Target: DUF4339 domain-containing protein, from Planctomycetaceae bacterium: MKGTGMSTDWFFIGRAGFFRRKKAIGPLSETEVLSRIDAGEILPQTLMRSEKKTRDRWVEMKKVGPAFAHFQKLQEEKQGEAT
Starting binder, a nanobody, with both chains numbered sequentially from their first residue: EVQLVESGGGLVQPGGSLRLSCTASGMIFSNNLMGWYRQAPGNQRELAATITSNGRINYADSVKGRFTISRDKNTVYLQMNSLKPEDTAVYYCHLIQIGPNGDVDEYWGQGTQVTVSS

Structure prediction before any mutation:
């Protein structure tokens, strides 16, 4: 598919399925990662991995620049809603 | 049943060194991540260092350059040099195993106290 800058090789450690077992969830695009942050499934301490972006190291979401920036913006919006 | 056995904590002066070890026993999958988290009183548990079964290493910024993680099969080591009072915490061995269907089993050690004080 031409013109996509998106990577679909993200995984995170979270809970999924009927019994809410811990799983390595993926592969996810960057957009899907942001959606999971919105849903509270990926938190600053959640381990994430990408073959290309983290060279298969498991790193916390707070260390993944774009993801953490998205999380911080979401938190600021929640705080601002009180007024 | 998987068990984690930690050792190597203690009391040390600032600038000193300690070496932690942790051995995982039981059925250990080839796709796994071992490492160390730490928790000081009143703080959240934080990642210090991790190493995958194929040797991919990650460090927290606060320990990078001072701590070295290594492993030999299912034993992980944390060499802690240039210790500071802010390194005082309980250190927990951590293991994540990932099965062929993506299921994750997660294990924690009992914790070992590291105290850096003059």
């Amino acid at each position: 598919m031409k013109g996509t800058g998106m990577s679909t090789d993200w995984f995170f450690i979270g809970r999924a399925g009927f019994f809410r077992r811990k799983k390595a969830i993926g592969p996810l695009s960057e957009t899907e990662v942001l959606s999971r942050i919105d849903a509270g499934e990926i938190l600053p301490q959640t381990l994430m991995r990408s073959e290309k972006k983290t060279r298969d190291r498991w790193v916390e979401m707070k260390k993944v620049g774009p993801a953490f920036a998205h999380f911080q913006k979401l938190q600021e919006e929640k705080q601002g809603e009180a007024t | 049943e998987v068990q984690l056995v930690e050792s190597g904590g203690g009391l040390v002066q600032p600038g000193g060194s300690l070496r932690l070890s942790c051995t995982a026993s039981g059925m250990i999958f080839s796709n796994n991540l071992m490492g160390w988290y730490r928790q000081a009183p009143g703080n959240q548990r934080e990642l210090a260092a991790t190493i995958t079964s194929n040797g991919r290493i990650n460090y927290a910024d606060s320990v990078k350059g001072r701590f070295t993680i290594s492993r030999d099969k299912n034993t992980v080591y944390l060499q802690m040099n240039s210790l500071k009072p802010e390194d005082t915490a309980v250190y927990y061995c951590h293991l994540i195993q990932i099965g062929p269907n993506g299921d994750v089993d997660e294990y924690w050690g009992q914790g070992t106290q590291v105290t850096v004080s003059s």

The structures and the effects on binding described here all come from computation; none was measured in an experiment.

## Candidate 1: I98F

I98 sits in CDR3 of the binder, where its side chain lay against A24 and W58 of the target. The replacement swapped a branched aliphatic side chain for a flat aromatic one.

The I98F variant was scored, and the predicted verdict was beneficial. It became the parent. F98 kept both neighbors and added I13 of the target. The likely reason is size: a broader hydrophobic side chain can cover more of a hydrophobic patch.

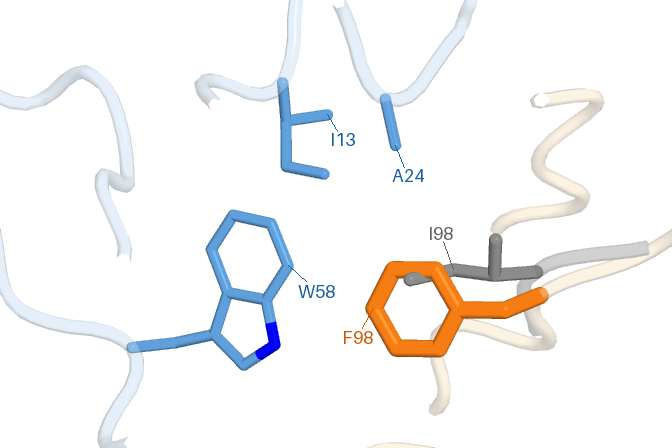
Close-up of I98F with target residues I13, A24 and W58; the old side chain is gray, the new one orange and the target's residues blue. The close-ups each come from a single predicted structure, whose polar contacts are dashed; the discussion ignores those that don't recur across predictions.

## Candidate 2: N58R and G102S

Two binder loops changed together. N58, in CDR2, lay against the target's V59. G102, in CDR3, had no side chain to offer, but its backbone hydrogen-bonded with the backbone of A24.

When introduced into this binder, N58R with G102S was predicted to impair binding to the target severely. The parent was kept. The model found no reliable placement for the variant, so there are no new contacts to read. Arginine is much longer than asparagine and may have crowded this spot, but the pair cannot be separated.

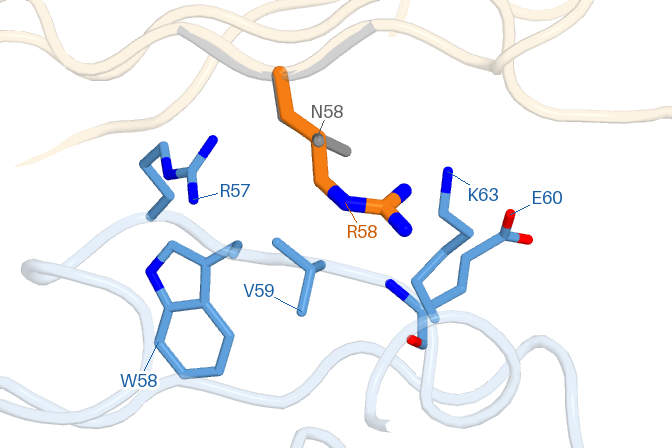
Close-up of N58R, laid onto the earlier pose, with target residues R57, W58, V59, E60 and K63.

## Candidate 3: V104L

V104, in CDR3, touched the target's K22, K23 and A24 with its side chain, while its backbone hydrogen-bonded with that of K22. Leucine is also hydrophobic, but slightly larger.

Against the parent, V104L was predicted to leave a much poorer binder, and it was not carried forward. The variant could not be placed with any certainty. With hydrophobic character unchanged, the likely problem is fit: this position may suit valine's particular size and shape.

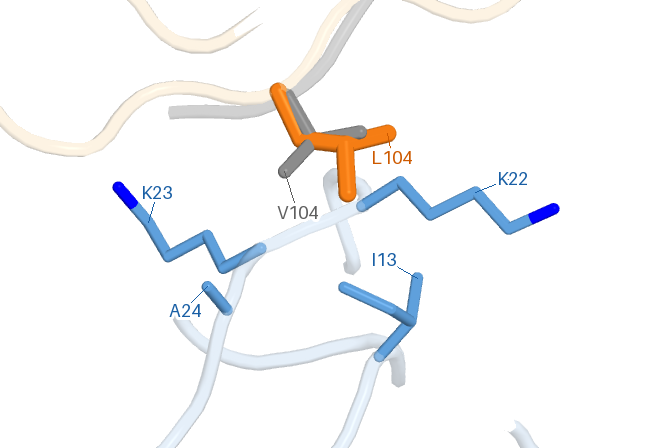
Close-up of V104L, laid onto the earlier pose, with target residues I13, K22, K23 and A24.

## Candidate 4: R56D and E106Y

Both replacements altered charge. R56, in CDR2, lay against D56 and R57 of the target. E106, in CDR3, formed a salt bridge with the target's K22.

The double variant was scored, and the predicted verdict was strongly detrimental. The parent stayed in place. No dependable pose emerged. R56D puts a negative charge where the target already has D56, and E106Y removes the partner of K22. Either could plausibly hurt, and the trial does not say which mattered more.

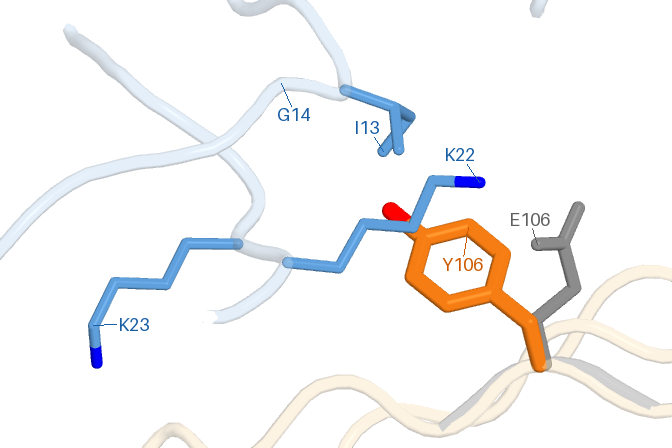
Close-up of E106Y, laid onto the earlier pose, with target residues I13, G14, K22 and K23.

## Candidate 5: D103Y

D103, in CDR3, made a salt bridge with K23 of the target. Tyrosine is larger, aromatic and uncharged.

When introduced into this binder, D103Y was predicted to impair binding to the target. The parent was retained. The binder settled in a different pose, with Y103 only grazing G17. The lost negative charge probably mattered, since tyrosine cannot form a salt bridge with lysine in the same way.

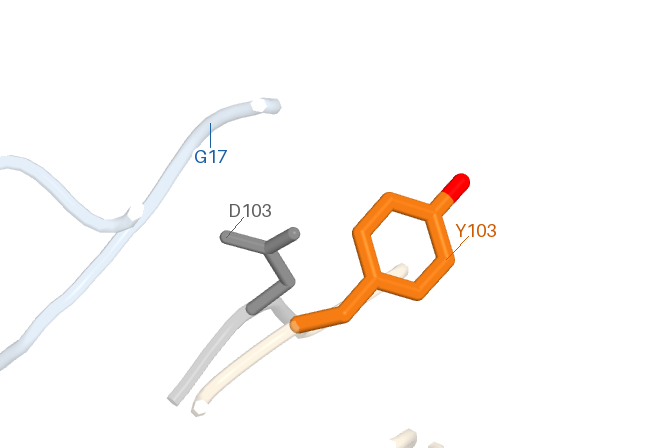
Close-up of D103Y, with the old binder laid onto the new pose, and target residue G17.

## Candidate 6: T52K

T52, in CDR2, made only slight contact with the target's D56 and W58. Lysine brought a longer side chain and a positive charge.

Against the parent, T52K was predicted to leave a far poorer binder, so the parent remained unchanged. The model gave no trustworthy position for K52. A nearby acid, D56, might seem to invite a lysine, but the longer side chain may have been too large for the space.

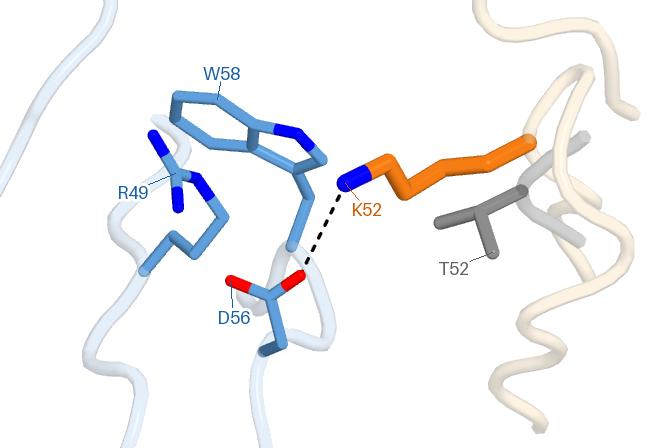
Close-up of T52K with target residues R49, D56 and W58.

## Candidate 7: L33E and N58M

L33, in CDR1, lay against W58 of the target, and N58, in CDR2, against V59. One replacement exchanged a hydrophobic residue for an acid; the other exchanged a polar residue for a hydrophobic one.

The double variant was scored, and the predicted verdict was strongly detrimental. It was set aside. Yet several contacts appeared: E33 formed a salt bridge with R57, M58 touched R57 and V59, T50 hydrogen-bonded to R57, and R56 did so to the backbone of R55. In exchange, L33's contact with W58 disappeared, as did L47's with E60, R56's with D56 and the salt bridge between D61 and K63. The new contacts perhaps did not repay those losses.

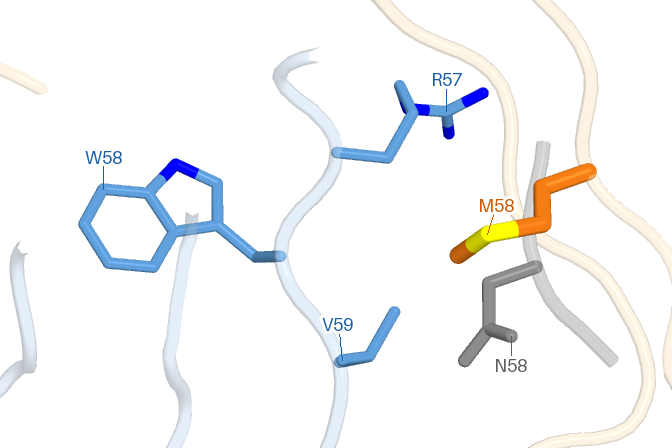
Close-up of N58M with target residues R57, W58 and V59.

## Candidate 8: T52Y and V104Q

T52 still only brushed D56 and W58. V104 still met K22, K23 and A24, with its backbone bonded to that of K22. The replacements put a large aromatic residue in CDR2 and a longer, polar one in CDR3.

When introduced into this binder, the pair was predicted to impair binding to the target severely. The parent was kept. Neither new side chain could be located reliably. Both are larger than the originals, so crowding is a reasonable suspicion, though not one that can be assigned to either position.

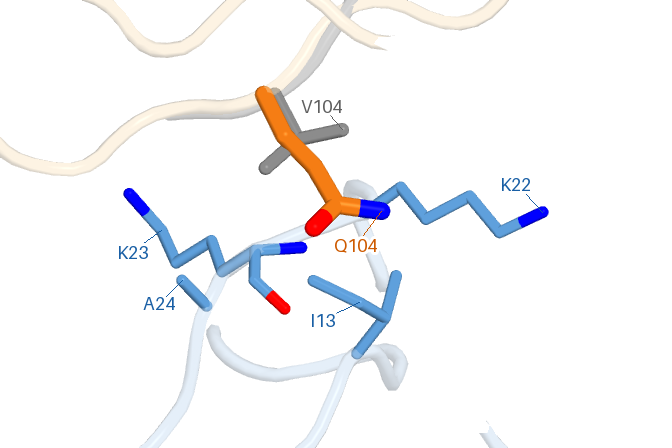
Close-up of V104Q, laid onto the earlier pose, with target residues I13, K22, K23 and A24.

## Candidate 9: T52R and R56I

Both changes fell in CDR2. T52 had its light contact with D56 and W58, while R56 lay against D56 and R57. The replacements added a positive charge at one position and removed one at the other.

Against the parent, this variant was predicted to be a far poorer binder and was not adopted. Its placement was too uncertain to interpret. Moving the charge from 56 to 52 evidently did not preserve the modelled interface; arginine's bulk at 52 may have contributed, as may its absence at 56.

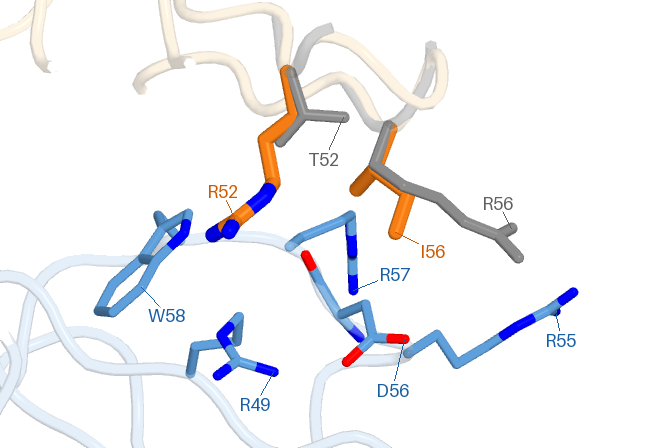
Close-up of R56I and T52R, laid onto the earlier pose, with target residues R49, R55, D56, R57 and W58.

## Candidate 10: I96L and G99Y

Both positions are in CDR3. I96 only skimmed the target's L47, and G99 had no lasting contact with the target.

The double variant was scored, and the predicted verdict was beneficial. It became the new parent. L96 now lay against I13, Y99 lightly touched R21, and D103 gained a salt bridge with R21. The hydrophobic match between L96 and I13 is a plausible contributor, but the two replacements were not tested apart.

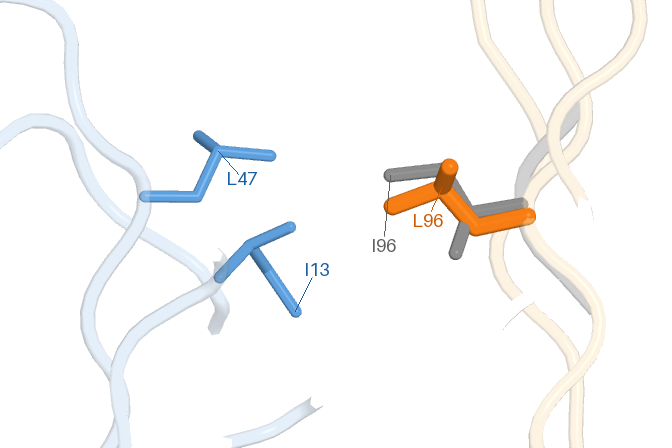
Close-up of I96L with target residues I13 and L47.

## Candidate 11: L33T and V104A

L33 lay against W58; V104 touched K22, K23 and A24 and kept its backbone bond to K22. Both replacements were smaller, and threonine was also polar.

When introduced into this binder, the pair was predicted to impair binding to the target severely. The parent did not change. No firm pose was obtained. Loss of hydrophobic surface is the likely cause, from one position or both.

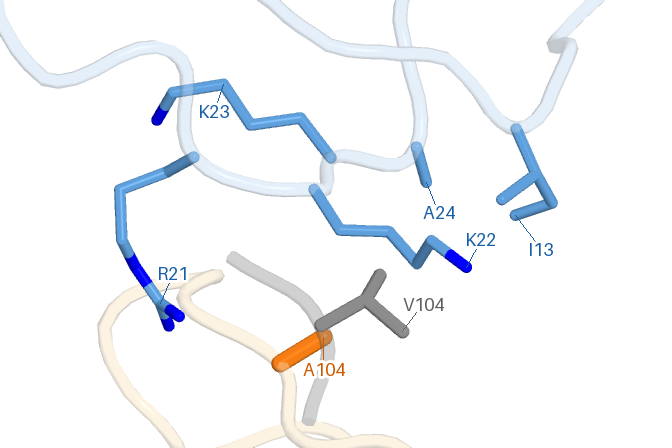
Close-up of V104A, laid onto the earlier pose, with target residues I13, R21, K22, K23 and A24.

## Candidate 12: R56S

R56 lay against D56 and R57 of the target. Serine is short and uncharged.

Against the parent, R56S was predicted to leave a poorer binder, and the parent was retained. S56 kept only faint contact with R55, D56 and R57, and the hydrogen bond from N58 to the backbone of W58 was lost. Serine probably lacks the reach, and it lacks the positive charge that suits D56.

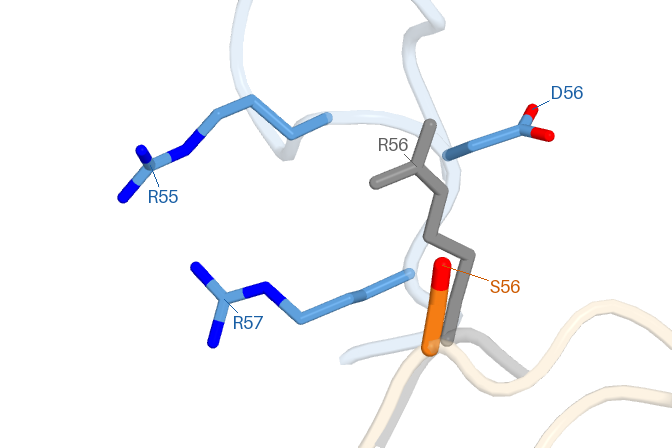
Close-up of R56S with target residues R55, D56 and R57.

## Candidate 13: N101W

N101, in CDR3, made marginal contact with K23. Tryptophan is far larger and mostly hydrophobic.

The N101W variant was scored, and the predicted verdict was strongly detrimental. The parent stayed. The binder shifted to another pose, in which W101 held no steady contact with the target. Its bulk may have disturbed the loop, but the contacts do not establish this.

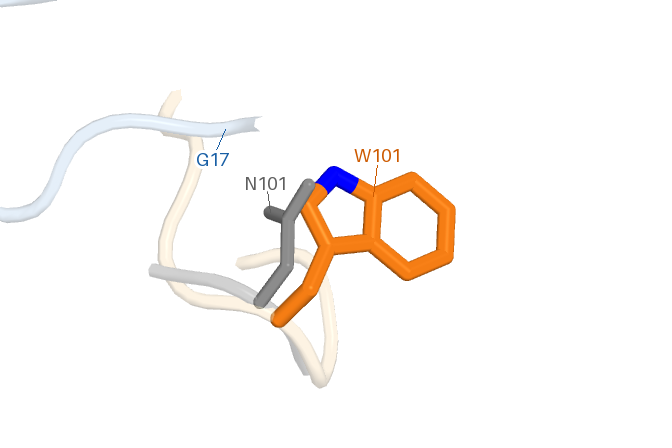
Close-up of N101W, with the old binder laid onto the new pose, and target residue G17.

## Candidate 14: G102I and D103W

G102 paired with A24 through the backbone. Its neighbor D103 lay against R21 and formed salt bridges with R21 and K23.

When introduced into this binder, the pair was predicted to impair binding to the target severely, and it was dropped. I102 kept the backbone bond and touched K23, while W103 lay against R21 and K23. R56 lost its contact with D56. Contact with the basic residues survived, but the salt bridges did not, which probably explains part of the result.

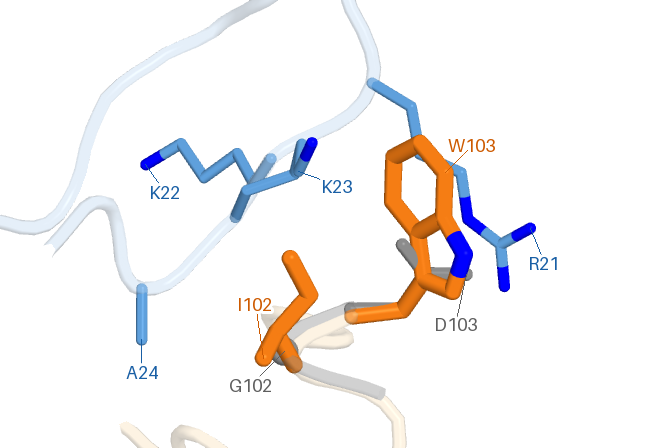
Close-up of D103W and G102I with target residues R21, K22, K23 and A24.

## Candidate 15: L33N and F98L

L33 lay against W58, and F98 covered I13, A24 and W58. The replacements made the first position polar and the second smaller and non-aromatic.

Against the parent, the double variant was predicted to be a far poorer binder. The parent was kept. The model offered no secure placement. Both changes reduce the hydrophobic surface available to W58, a likely but unseparated cause.

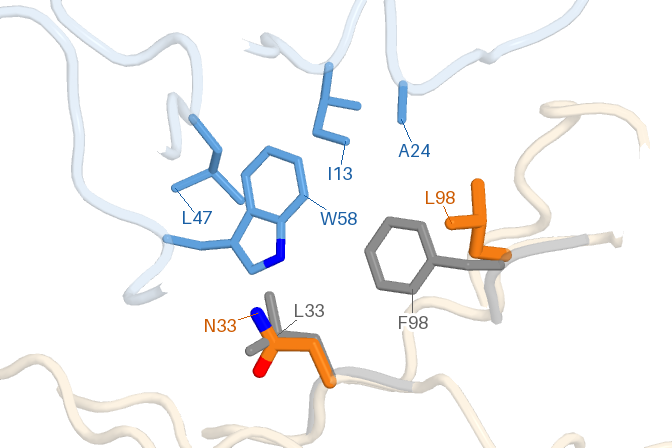
Close-up of F98L and L33N, laid onto the earlier pose, with target residues I13, A24, L47 and W58.

## Candidate 16: T50N and G102N

T50, in CDR2, barely met W58. G102 had its backbone bond with A24 but no side chain to add. Asparagine, compact and polar, went into both positions.

The double variant was scored, and the predicted verdict was beneficial. It became the parent. The side chain of N50 hydrogen-bonded to the backbone of W58, while N102 kept the backbone bond and also lay against A24. These added contacts probably helped, though their shares are unknown.

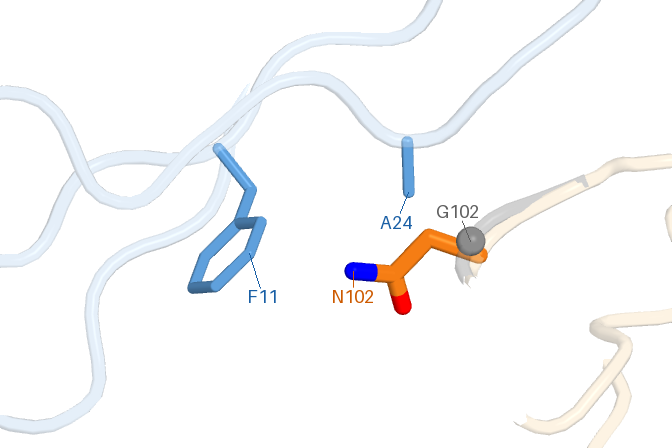
Close-up of G102N with target residues F11 and A24.

## The final design

The last parent was the overall best, predicted to be far better than the starting binder. It carries T50N, I96L, I98F, G99Y and G102N: EVQLVESGGGLVQPGGSLRLSCTASGMIFSNNLMGWYRQAPGNQRELAANITSNGRINYADSVKGRFTISRDKNTVYLQMNSLKPEDTAVYYCHLLQFYPNNDVDEYWGQGTQVTVSS

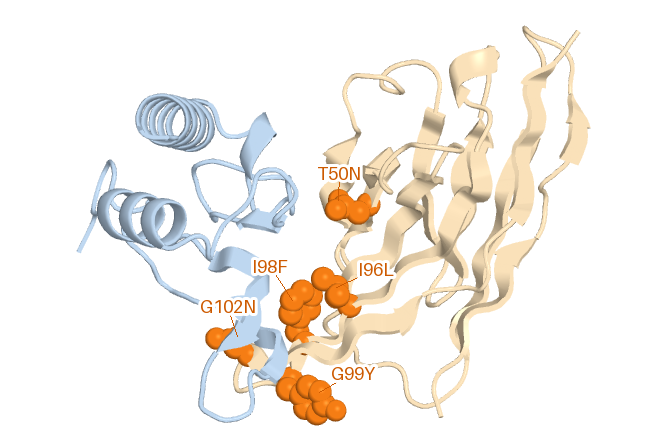
The whole final complex, with the target pale blue, the binder pale orange and the side chains that differ from the start shown as orange spheres.

## What this target wants from a binder

The predictions favor hydrophobic side chains facing I13, A24 and W58: leucine at 33, phenylalanine at 98 and probably leucine at 96. Polar replacements at 33 always failed in company, so that lesson is suggestive. Valine looks best at 104, where leucine alone was strongly unfavorable.

The basic residues R21, K22 and K23 call for acids. D103 is the better supported; E106 was changed only alongside R56D. Arginine suits position 56, beside D56, and even serine alone weakened the predicted binding.

Compact residues are favored at 50, 52 and 58. Asparagine served at 50 and 58, while every larger residue tried at 52 did badly, lysine even on its own. At 102, asparagine was accepted together with N50, whereas serine and isoleucine failed in other pairs, so its own effect remains open. Avoid tryptophan at 101, loss of the acid at 103, and bulk at 52.